A minibinder against a MarR family transcriptional regulator

The surface this binder covers is largely helical, a patch of aromatic and aliphatic side chains interspersed with polar and charged ones. It belongs to a MarR family winged helix-turn-helix transcriptional regulator from Mucilaginibacter sp. 21P.

Target sequence: MHRKNYNLLVQLIHLVEELENEHGFEKDLTMQDFQDYLNRSKPKEVAHSSQQNQISIKPEQRESDVINLDKKKNVENNISRLLLLINRHARNYAKKAFENTPLQTLEELSYLAMLYNITSITKSELINQNFQEKTSGTEIIRRLLANELAVQFNDGLDKRSKRLKITENGKRLLESMFKKLGLVSELLVHNLATDERDMLLAILQKLDIFHRSEYAEIRNMDIQQLQAFLQPK

Starting minibinder, 79 residues: MIEELKREIDELMPDLREAVERLEPLVRSGELTASQAAFQLEFGMSSYEGLAARNPKKYARLTRLIRALFAAIEREARS

Predicted complex (target, then binder):
Amino acid sequence: MHRKNYNLLVQLIHLVEELENEHGFEKDLTMQDFQDYLNRSKPKEVAHSSQQNQISIKPEQRESDVINLDKKKNVENNISRLLLLINRHARNYAKKAFENTPLQTLEELSYLAMLYNITSITKSELINQNFQEKTSGTEIIRRLLANELAVQFNDGLDKRSKRLKITENGKRLLESMFKKLGLVSELLVHNLATDERDMLLAILQKLDIFHRSEYAEIRNMDIQQLQAFLQPK
Amino acid sequence: MIEELKREIDELMPDLREAVERLEPLVRSGELTASQAAFQLEFGMSSYEGLAARNPKKYARLTRLIRALFAAIEREARS
Repeated sequence: MHRKNYNLLVQLIHLVEELENEHGFEKDLTMQDFQDYLNRSKPKEVAHSSQQNQISIKPEQRESDVINLDKKKNVENNISRLLLLINRHARNYAKKAFENTPLQTLEELSYLAMLYNITSITKSELINQNFQEKTSGTEIIRRLLANELAVQFNDGLDKRSKRLKITENGKRLLESMFKKLGLVSELLVHNLATDERDMLLAILQKLDIFHRSEYAEIRNMDIQQLQAFLQPK
Repeated sequence: MIEELKREIDELMPDLREAVERLEPLVRSGELTASQAAFQLEFGMSSYEGLAARNPKKYARLTRLIRALFAAIEREARS
């Protein structure tokens, strides 16, 4: 069952945890206890009551405090920072899968995986589909060609456009990596329960659809245009 | 059921035919799970098919067919 208000549920869970920590399970908590807490402890932000006034011996309690940052409008910043950090972890784990292969980056893997699924594609379209700048994308393609994982040939319709096709070596390389990639992917989400993984995937897919659909327009905006784009009216 | 699923996928996106043919034996042997095979095909599909936002019904149907295909292949290999 998909839950429309997942962020609210997560916030409620954190608030219940705060209430339990405050009272230490000395009594059974009820809905009324929770309502009373909300009515009187709304100004009691994590930074005010749990970080500054409490003795913390272990860093693990600070992780909960970070999640409970009182600046409600900081959720987007925290999401952004965590996505960047999780991406860095994913890249570090992927190096284990690249061991003893000519691949060095997740971008090279991404291009190779796309080429595996199609007969051919122009260089420009491959780069655009990976949301990269031309210079960076051209360098990735150069490495794939140099390692003989792809070949370049003239477009039959437009001789000025070059097309790419995966080689048999590229196909075998990607196929040889599936097991390792699966292990790395499992590691990335290992501490999540099955329902948490399903929810995360759904949220990430929702974000992916939006950013893919808006990519061409947003990439050309300056900061003033972006500000206008985000306005409700 | 497997052959019908392959036919439907081929009608919607013939470019995937070779990839399906290469991935099937890997799923049957257990070298690849059904989920991994489906993910590989879905990976480029949202980009290639002009993005899920541009043709969401086709994307959703193709995704379901791909997942059903490899699940059926995996189940058949286990029986």

Every residue numbered above 100 belongs to the target, and every lower number used here belongs to the binder. At the start, the binder's second helix lays Ala19, Arg22 and Leu23 against Tyr116, its third helix presents Gln40 and Phe43, and the following loop reaches Gln129 and Arg212. All structures, and all gains or losses in binding, are computed rather than measured. In each trial, a script applies mutations to the current lead, the best design so far.

In the first trial, binding with Q40M and E49N is predicted to improve. On the third helix, Gln40 hydrogen-bonds to Asn117 and the backbone of Ala113. Methionine gives up these bonds, keeps Tyr116 and Phe178 as neighbours and adds Leu174 and Glu175, a setting that plausibly suits a flexible nonpolar chain. In the loop, Asn49 meets Gln129 and Phe131, where glutamate has no lasting partner. The binder also shifts on the target, and neither mutation can be credited alone. Both are carried forward.

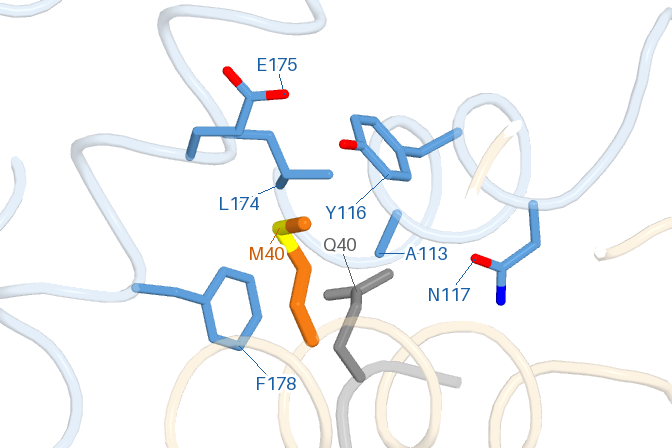
Q40M, with the old side chain in gray, the new in orange, and target residues including Tyr116, Leu174 and Phe178 in blue. Dashes in these pictures mark polar contacts in a single prediction; some don't hold up in repeat predictions, and the text doesn't count them.

The second trial combines E18D, L32V, M40F and S46N, and the predicted effect on binding is strongly unfavorable. Phe40 touches Ala113 but loses Glu175, loop residue 32 moves from Lys179 to Phe178, and the salt bridge from Glu31 to Lys179 disappears. Asp18 gains a bridge to Lys171, while position 46 keeps its backbone bond to Arg212. A rigid ring may fit the methionine site poorly, though this trial does not isolate it.

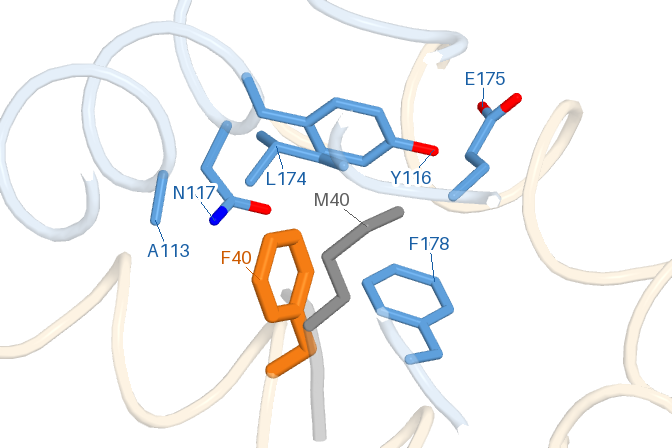
M40F among target residues Ala113, Tyr116, Leu174 and Phe178.

In this binder, V20I, M40L, G44S and Y48F together are expected to reduce binding. Leu40 lacks methionine's contact with Leu174. Ser44 adds hydrogen bonds to Asn117 and the Ala113 backbone, but the Leu41 backbone loses its own bond to Asn117. Phe48 rests on Met114 and Ile118 without the backbone bond to Arg212, and position 20 stays out of the interface. The new contacts apparently do not repay the losses.

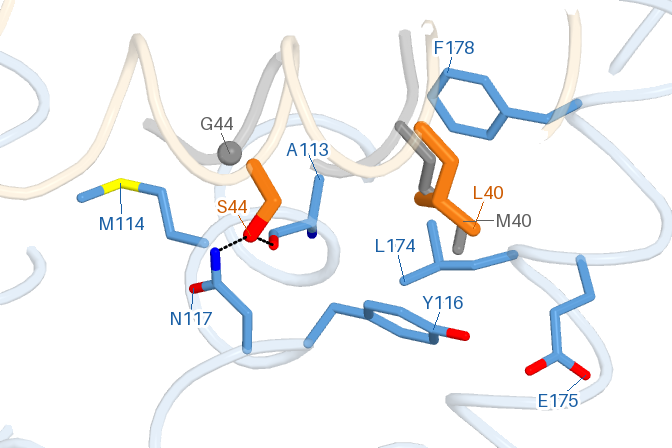
M40L and G44S with target residues Ala113, Asn117, Leu174 and Phe178.

Per the model, Y48N moves binding upward from the current lead. Tyrosine lies against Met114, whereas asparagine lies against Phe131 and retains the backbone bond to Arg212. Its neighbours gain hydrogen bonds to the target's backbone, Ser47 and Gly50 at Gln129 and Asn49 at Asn128. The smaller residue seems to let the whole loop settle against this stretch, and Y48N joins the lead.

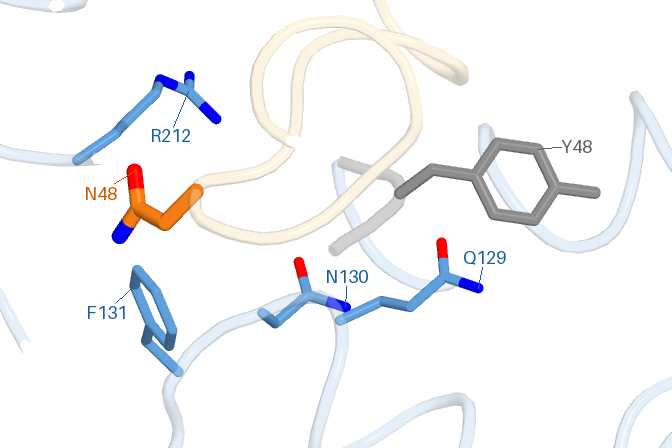
Y48N near target residues Gln129, Phe131 and Arg212, with the old binder superimposed on the new pose.

Predicted binding with L32M and M45L holds about level. Met32 keeps leucine's contact with Lys179 and extends to Glu175, while position 45, on the third helix, only grazes Asn117 in either form. Ser47 gains Met114 as Gly50 loses its bond to Gln129. These small exchanges may offset one another, and the lead is unchanged.

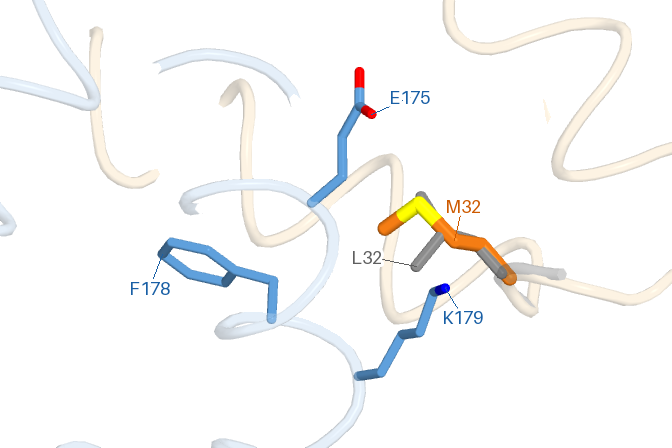
L32M beside target residues Glu175, Phe178 and Lys179.

For N49V, the computed effect on binding is unfavorable. Valine preserves the main-chain bond with Gln129 and the contact with Phe131, but has no amide to donate a hydrogen bond to the Asn128 backbone. Ser47 also loses its bonds to Gln129 and Arg212, and Asn48 leaves Phe131. The Asn49 side chain therefore appears to help hold the surrounding loop in place, and it stays.

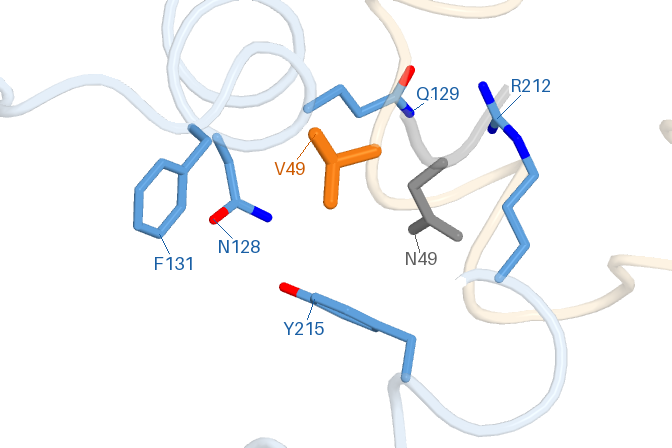
N49V with target residues Asn128, Gln129 and Phe131.

In the seventh trial, L23D and F39L are predicted to reduce binding sharply. In the current lead, Leu23 on the second helix touches Tyr116, and Phe39 on the third touches Phe178. The variant cannot be placed reliably on the target, so its contacts are unknown. Burying a carboxylate against an aromatic ring is generally costly, which makes Asp23 a plausible cause, but losing the ring at 39 may also matter.

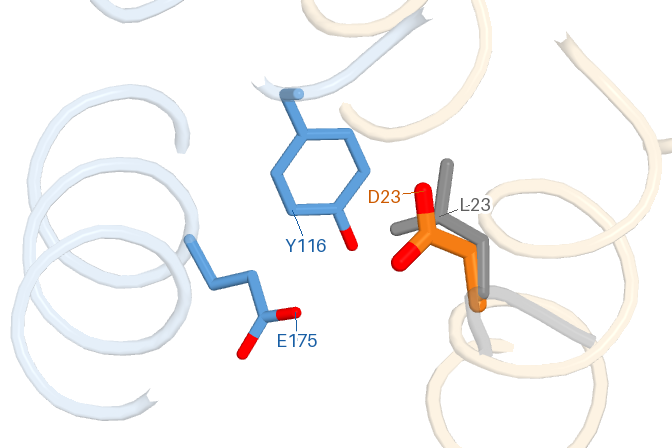
L23D near target residues Tyr116 and Glu175, with the variant superimposed on the earlier design's pose.

After A19P, modelled binding moves neither up nor down to any clear degree. Proline touches Tyr116 as alanine does. Nearby Asp15 gains hydrogen bonds to Thr119, while Arg22 draws away from Tyr116 and Leu32 from Lys179. Proline often disturbs a helix, yet its compact ring seems tolerated at this point in the second helix. The lead keeps alanine.

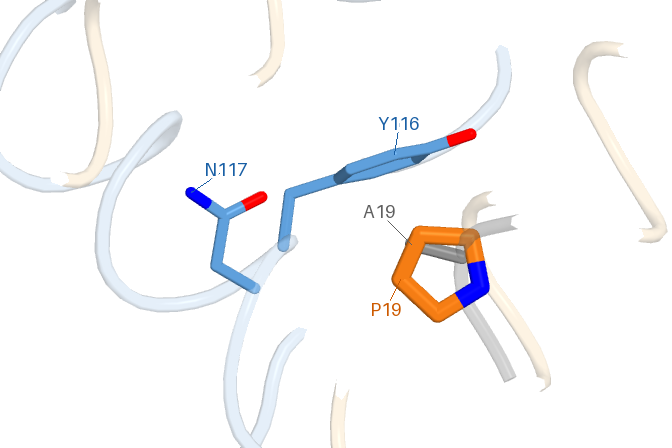
A19P beside target residues Tyr116 and Asn117.

Binding with N48Q and G50N is predicted to worsen. Glutamine, one methylene longer than asparagine, lies on Met114 instead of Phe131, and Asn50 lacks glycine's main-chain bond with Gln129. Ser47 loses its bonds to Gln129 and Arg212, and Arg54 its salt bridge to Glu125. Either the added length at 48 or the loss of glycine's backbone freedom could unseat the loop.

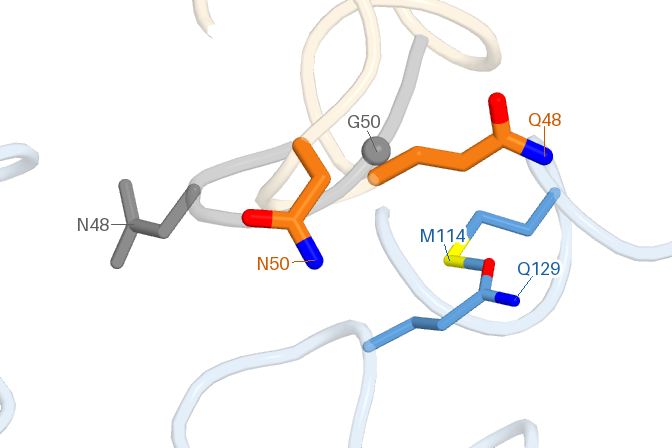
N48Q and G50N near target residues Met114 and Gln129, with the old binder superimposed on the new pose.

The tenth trial is A19N, whose predicted effect on binding is unfavorable. Asparagine keeps alanine's contact with Tyr116 and adds hydrogen bonds to that residue's backbone, to Asn117 and to Lys171. However, the binder shifts, parting Asp15 from Ile118, Arg22 from Tyr116 and Leu32 from Lys179. Interfacial hydrogen bonds replace bonds to water, so their net value may be too small to pay for disturbed packing.

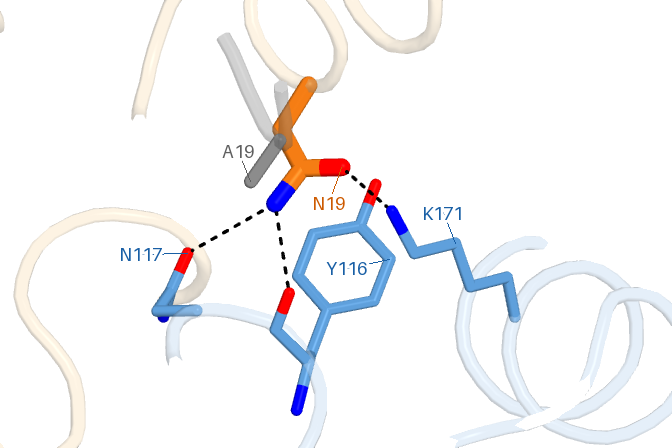
A19N with target residues Tyr116, Asn117 and Lys171.

In this binder, L32M, A38S, F43W and R64E are predicted to boost binding. On the third helix, Trp43 keeps phenylalanine's contacts with Leu109, Ser110 and Phe178, trades Ala113 for Leu106, and hydrogen-bonds to Ser110, as an indole can and a phenyl ring cannot. Met32 again spans Glu175 and Lys179, positions 38 and 64 make no persistent contact, and Asn48 and Gly50 each give up a backbone bond. Tryptophan is the likeliest contributor, though it is not tested alone. All four mutations enter the lead.

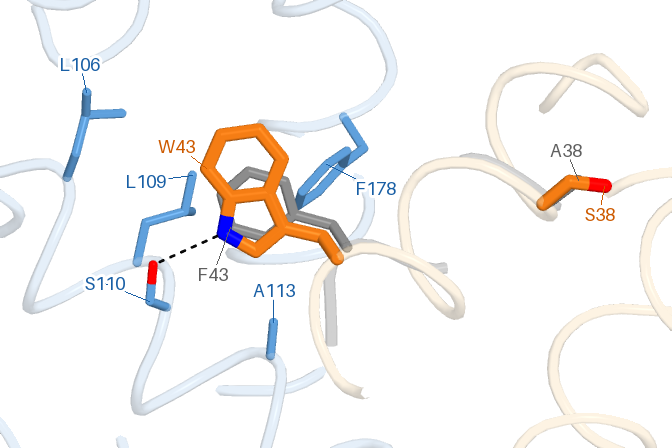
F43W and A38S with target residues Leu106, Leu109, Ser110 and Phe178.

Per the model, D15I, R22M, L26K and R54E move binding far below that of the current lead. Met22 still touches Tyr116 and Lys171 but cannot form arginine's salt bridges to Glu168 and Glu175. Reversing the charge at loop position 54 removes the bridge to Glu125. Lys26 gains a bridge to Glu175, and Ile15 touches Ile118 as aspartate does. Losing the arginines that face these acidic residues probably outweighs the new lysine.

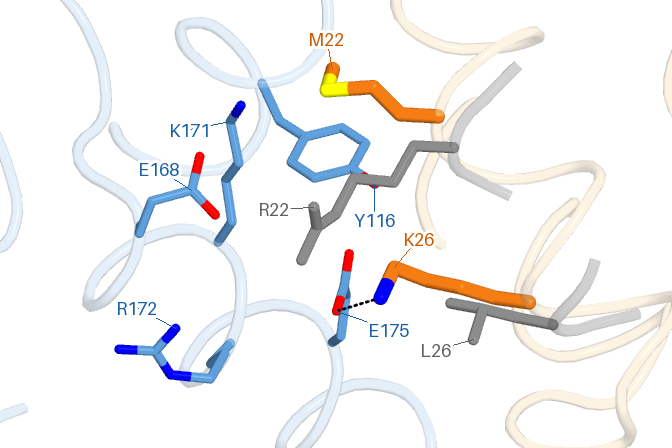
R22M and L26K with target residues Tyr116, Glu168, Lys171 and Glu175.

With M40L alone, predicted binding worsens greatly. Leucine still meets Tyr116, Leu174 and Phe178, but touches Ala113 in place of Glu175, and both Glu31 and Met32 lose hold of Lys179. Leucine and methionine are similar in size and both nonpolar, so shape is the likely distinction: an unbranched chain may fit here without displacing its neighbours.

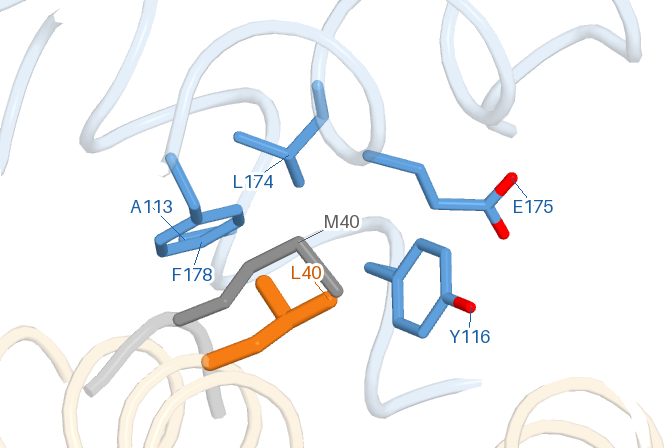
M40L among target residues Ala113, Tyr116, Leu174, Glu175 and Phe178.

For F39W, W43F, N48A and N49S, the computed effect on binding is unfavorable. Trp39 adds Leu181 to its contact with Phe178, but Phe43 gives up Leu106 and the hydrogen bond to Ser110. In the loop, Ala48 turns from Phe131 to Met114, and Ser49 has only a backbone bond to Gln129. The result agrees with earlier trials at 43, 48 and 49, without showing which loss matters most.

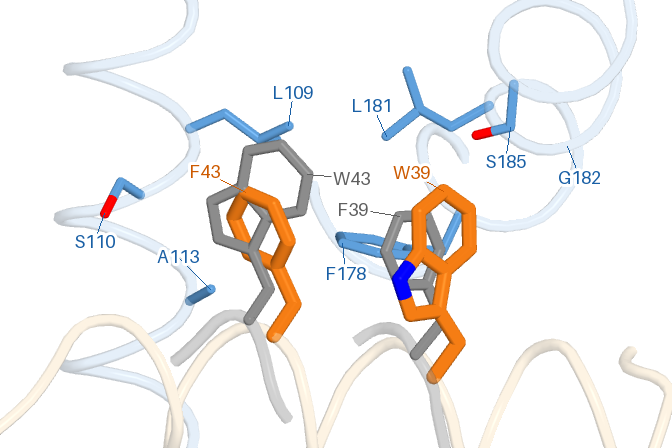
W43F and F39W with target residues Leu109, Ser110, Phe178 and Leu181.

In the fifteenth trial, E18D, A19V, L26R and S46Y are expected to reduce binding severely. The shorter Asp18 loses the salt bridge to Lys171, while Arg26 forms one with Glu175. Val19 stays on Tyr116, but Arg22 and Leu23 come off it, perhaps crowded by the branched side chain. Tyr46 merely brushes Gln205, Asp208 and Arg212, and lacks serine's backbone bond to Arg212. The damage may arise in either helix or both.

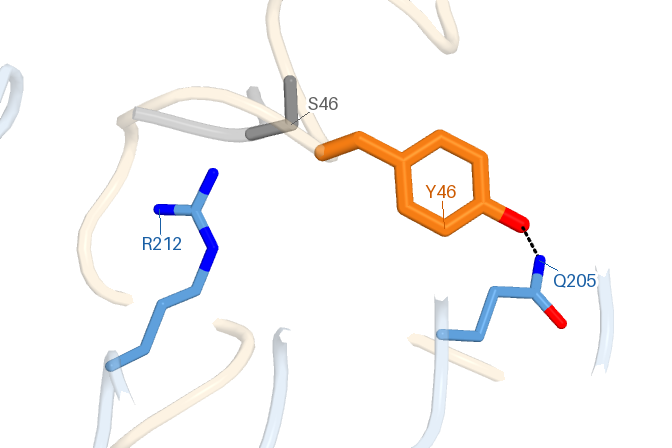
S46Y near target residues Gln205 and Arg212.

After E18L and N48D, modelled binding stays about level with the current lead. Leu18 forfeits the bridge to Lys171, which suggests that this pairing is dispensable unless Asp48 compensates. Aspartate, close to asparagine in shape, remains on Phe131 and makes a main-chain bond with Gln129. Shape seems to count for more than charge at 48. Neither mutation is retained.

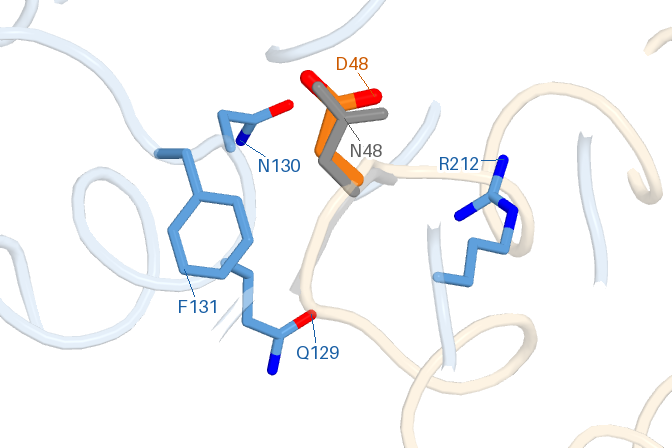
N48D with target residues Gln129, Asn130, Phe131 and Arg212.

Binding with M40F alone is predicted to worsen greatly. The ring keeps Leu174 and Phe178 but loses Tyr116 and Glu175, and the bridge from Glu31 to Lys179 breaks again. As with leucine, a nonpolar side chain is not enough, and the site appears to need methionine's slender flexibility.

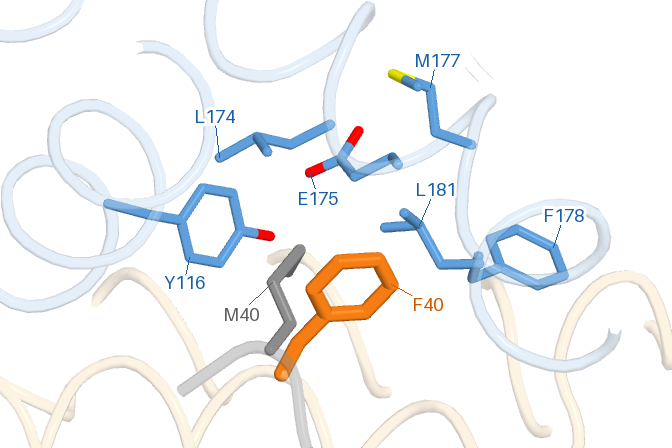
M40F among target residues Tyr116, Leu174, Glu175 and Phe178.

For L23F and Q36E, the predicted effect on binding is strongly unfavorable. In the current lead, Leu23 touches Tyr116, and Gln36 on the third helix lies against Lys179 and hydrogen-bonds to its backbone. The variant yields no trustworthy arrangement, so there are no new contacts to explain the result. Glutamate cannot donate a hydrogen bond as glutamine does, and phenylalanine may be too bulky beside Tyr116.

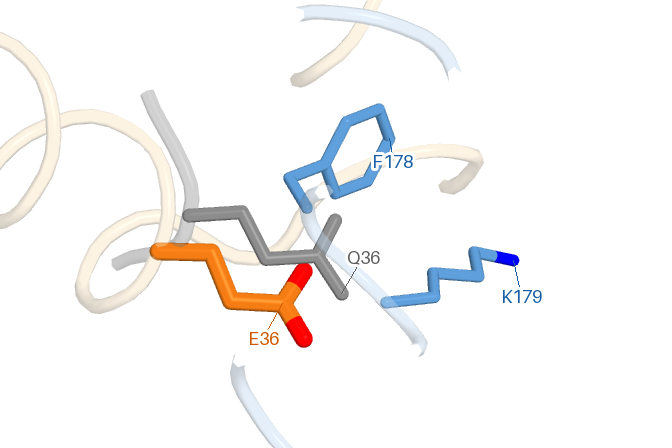
Q36E beside target residues Phe178 and Lys179.

The best design overall is that of the eleventh trial. It carries L32M, A38S, Q40M, F43W, Y48N, E49N and R64E, has a confidently modelled interface, and is predicted to bind far better than the starting design.

Final sequence: MIEELKREIDELMPDLREAVERLEPLVRSGEMTASQASFMLEWGMSSNNGLAARNPKKYARLTELIRALFAAIEREARS

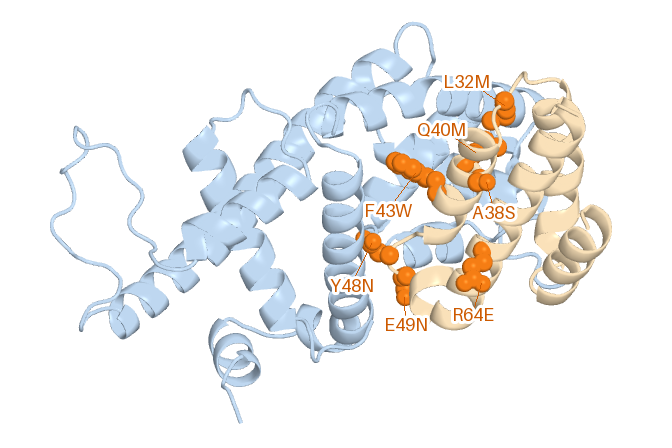
The whole final complex, with the target in pale blue, the binder in pale orange and side chains that differ from the start as orange spheres.

Against this target, the predictions favor a nonpolar centre of specific shape: methionine at 40 among Tyr116, Leu174, Glu175 and Phe178, and probably tryptophan at 43, reaching Leu106 and bonding to Ser110. In the loop they favor asparagine or aspartate at 48 against Phe131, and asparagine at 49 to bond with the Asn128 backbone. Position 19 suits a compact residue, alanine or proline, against Tyr116. On the weaker evidence of combined mutations, they also favor keeping Leu23, Gln36, Phe39 and Gly50, along with arginines at 22 and 54 opposite the target's glutamates. They disfavor leucine or phenylalanine at 40, valine at 49, and asparagine at 19, whose added hydrogen bonds come with a loss of existing packing.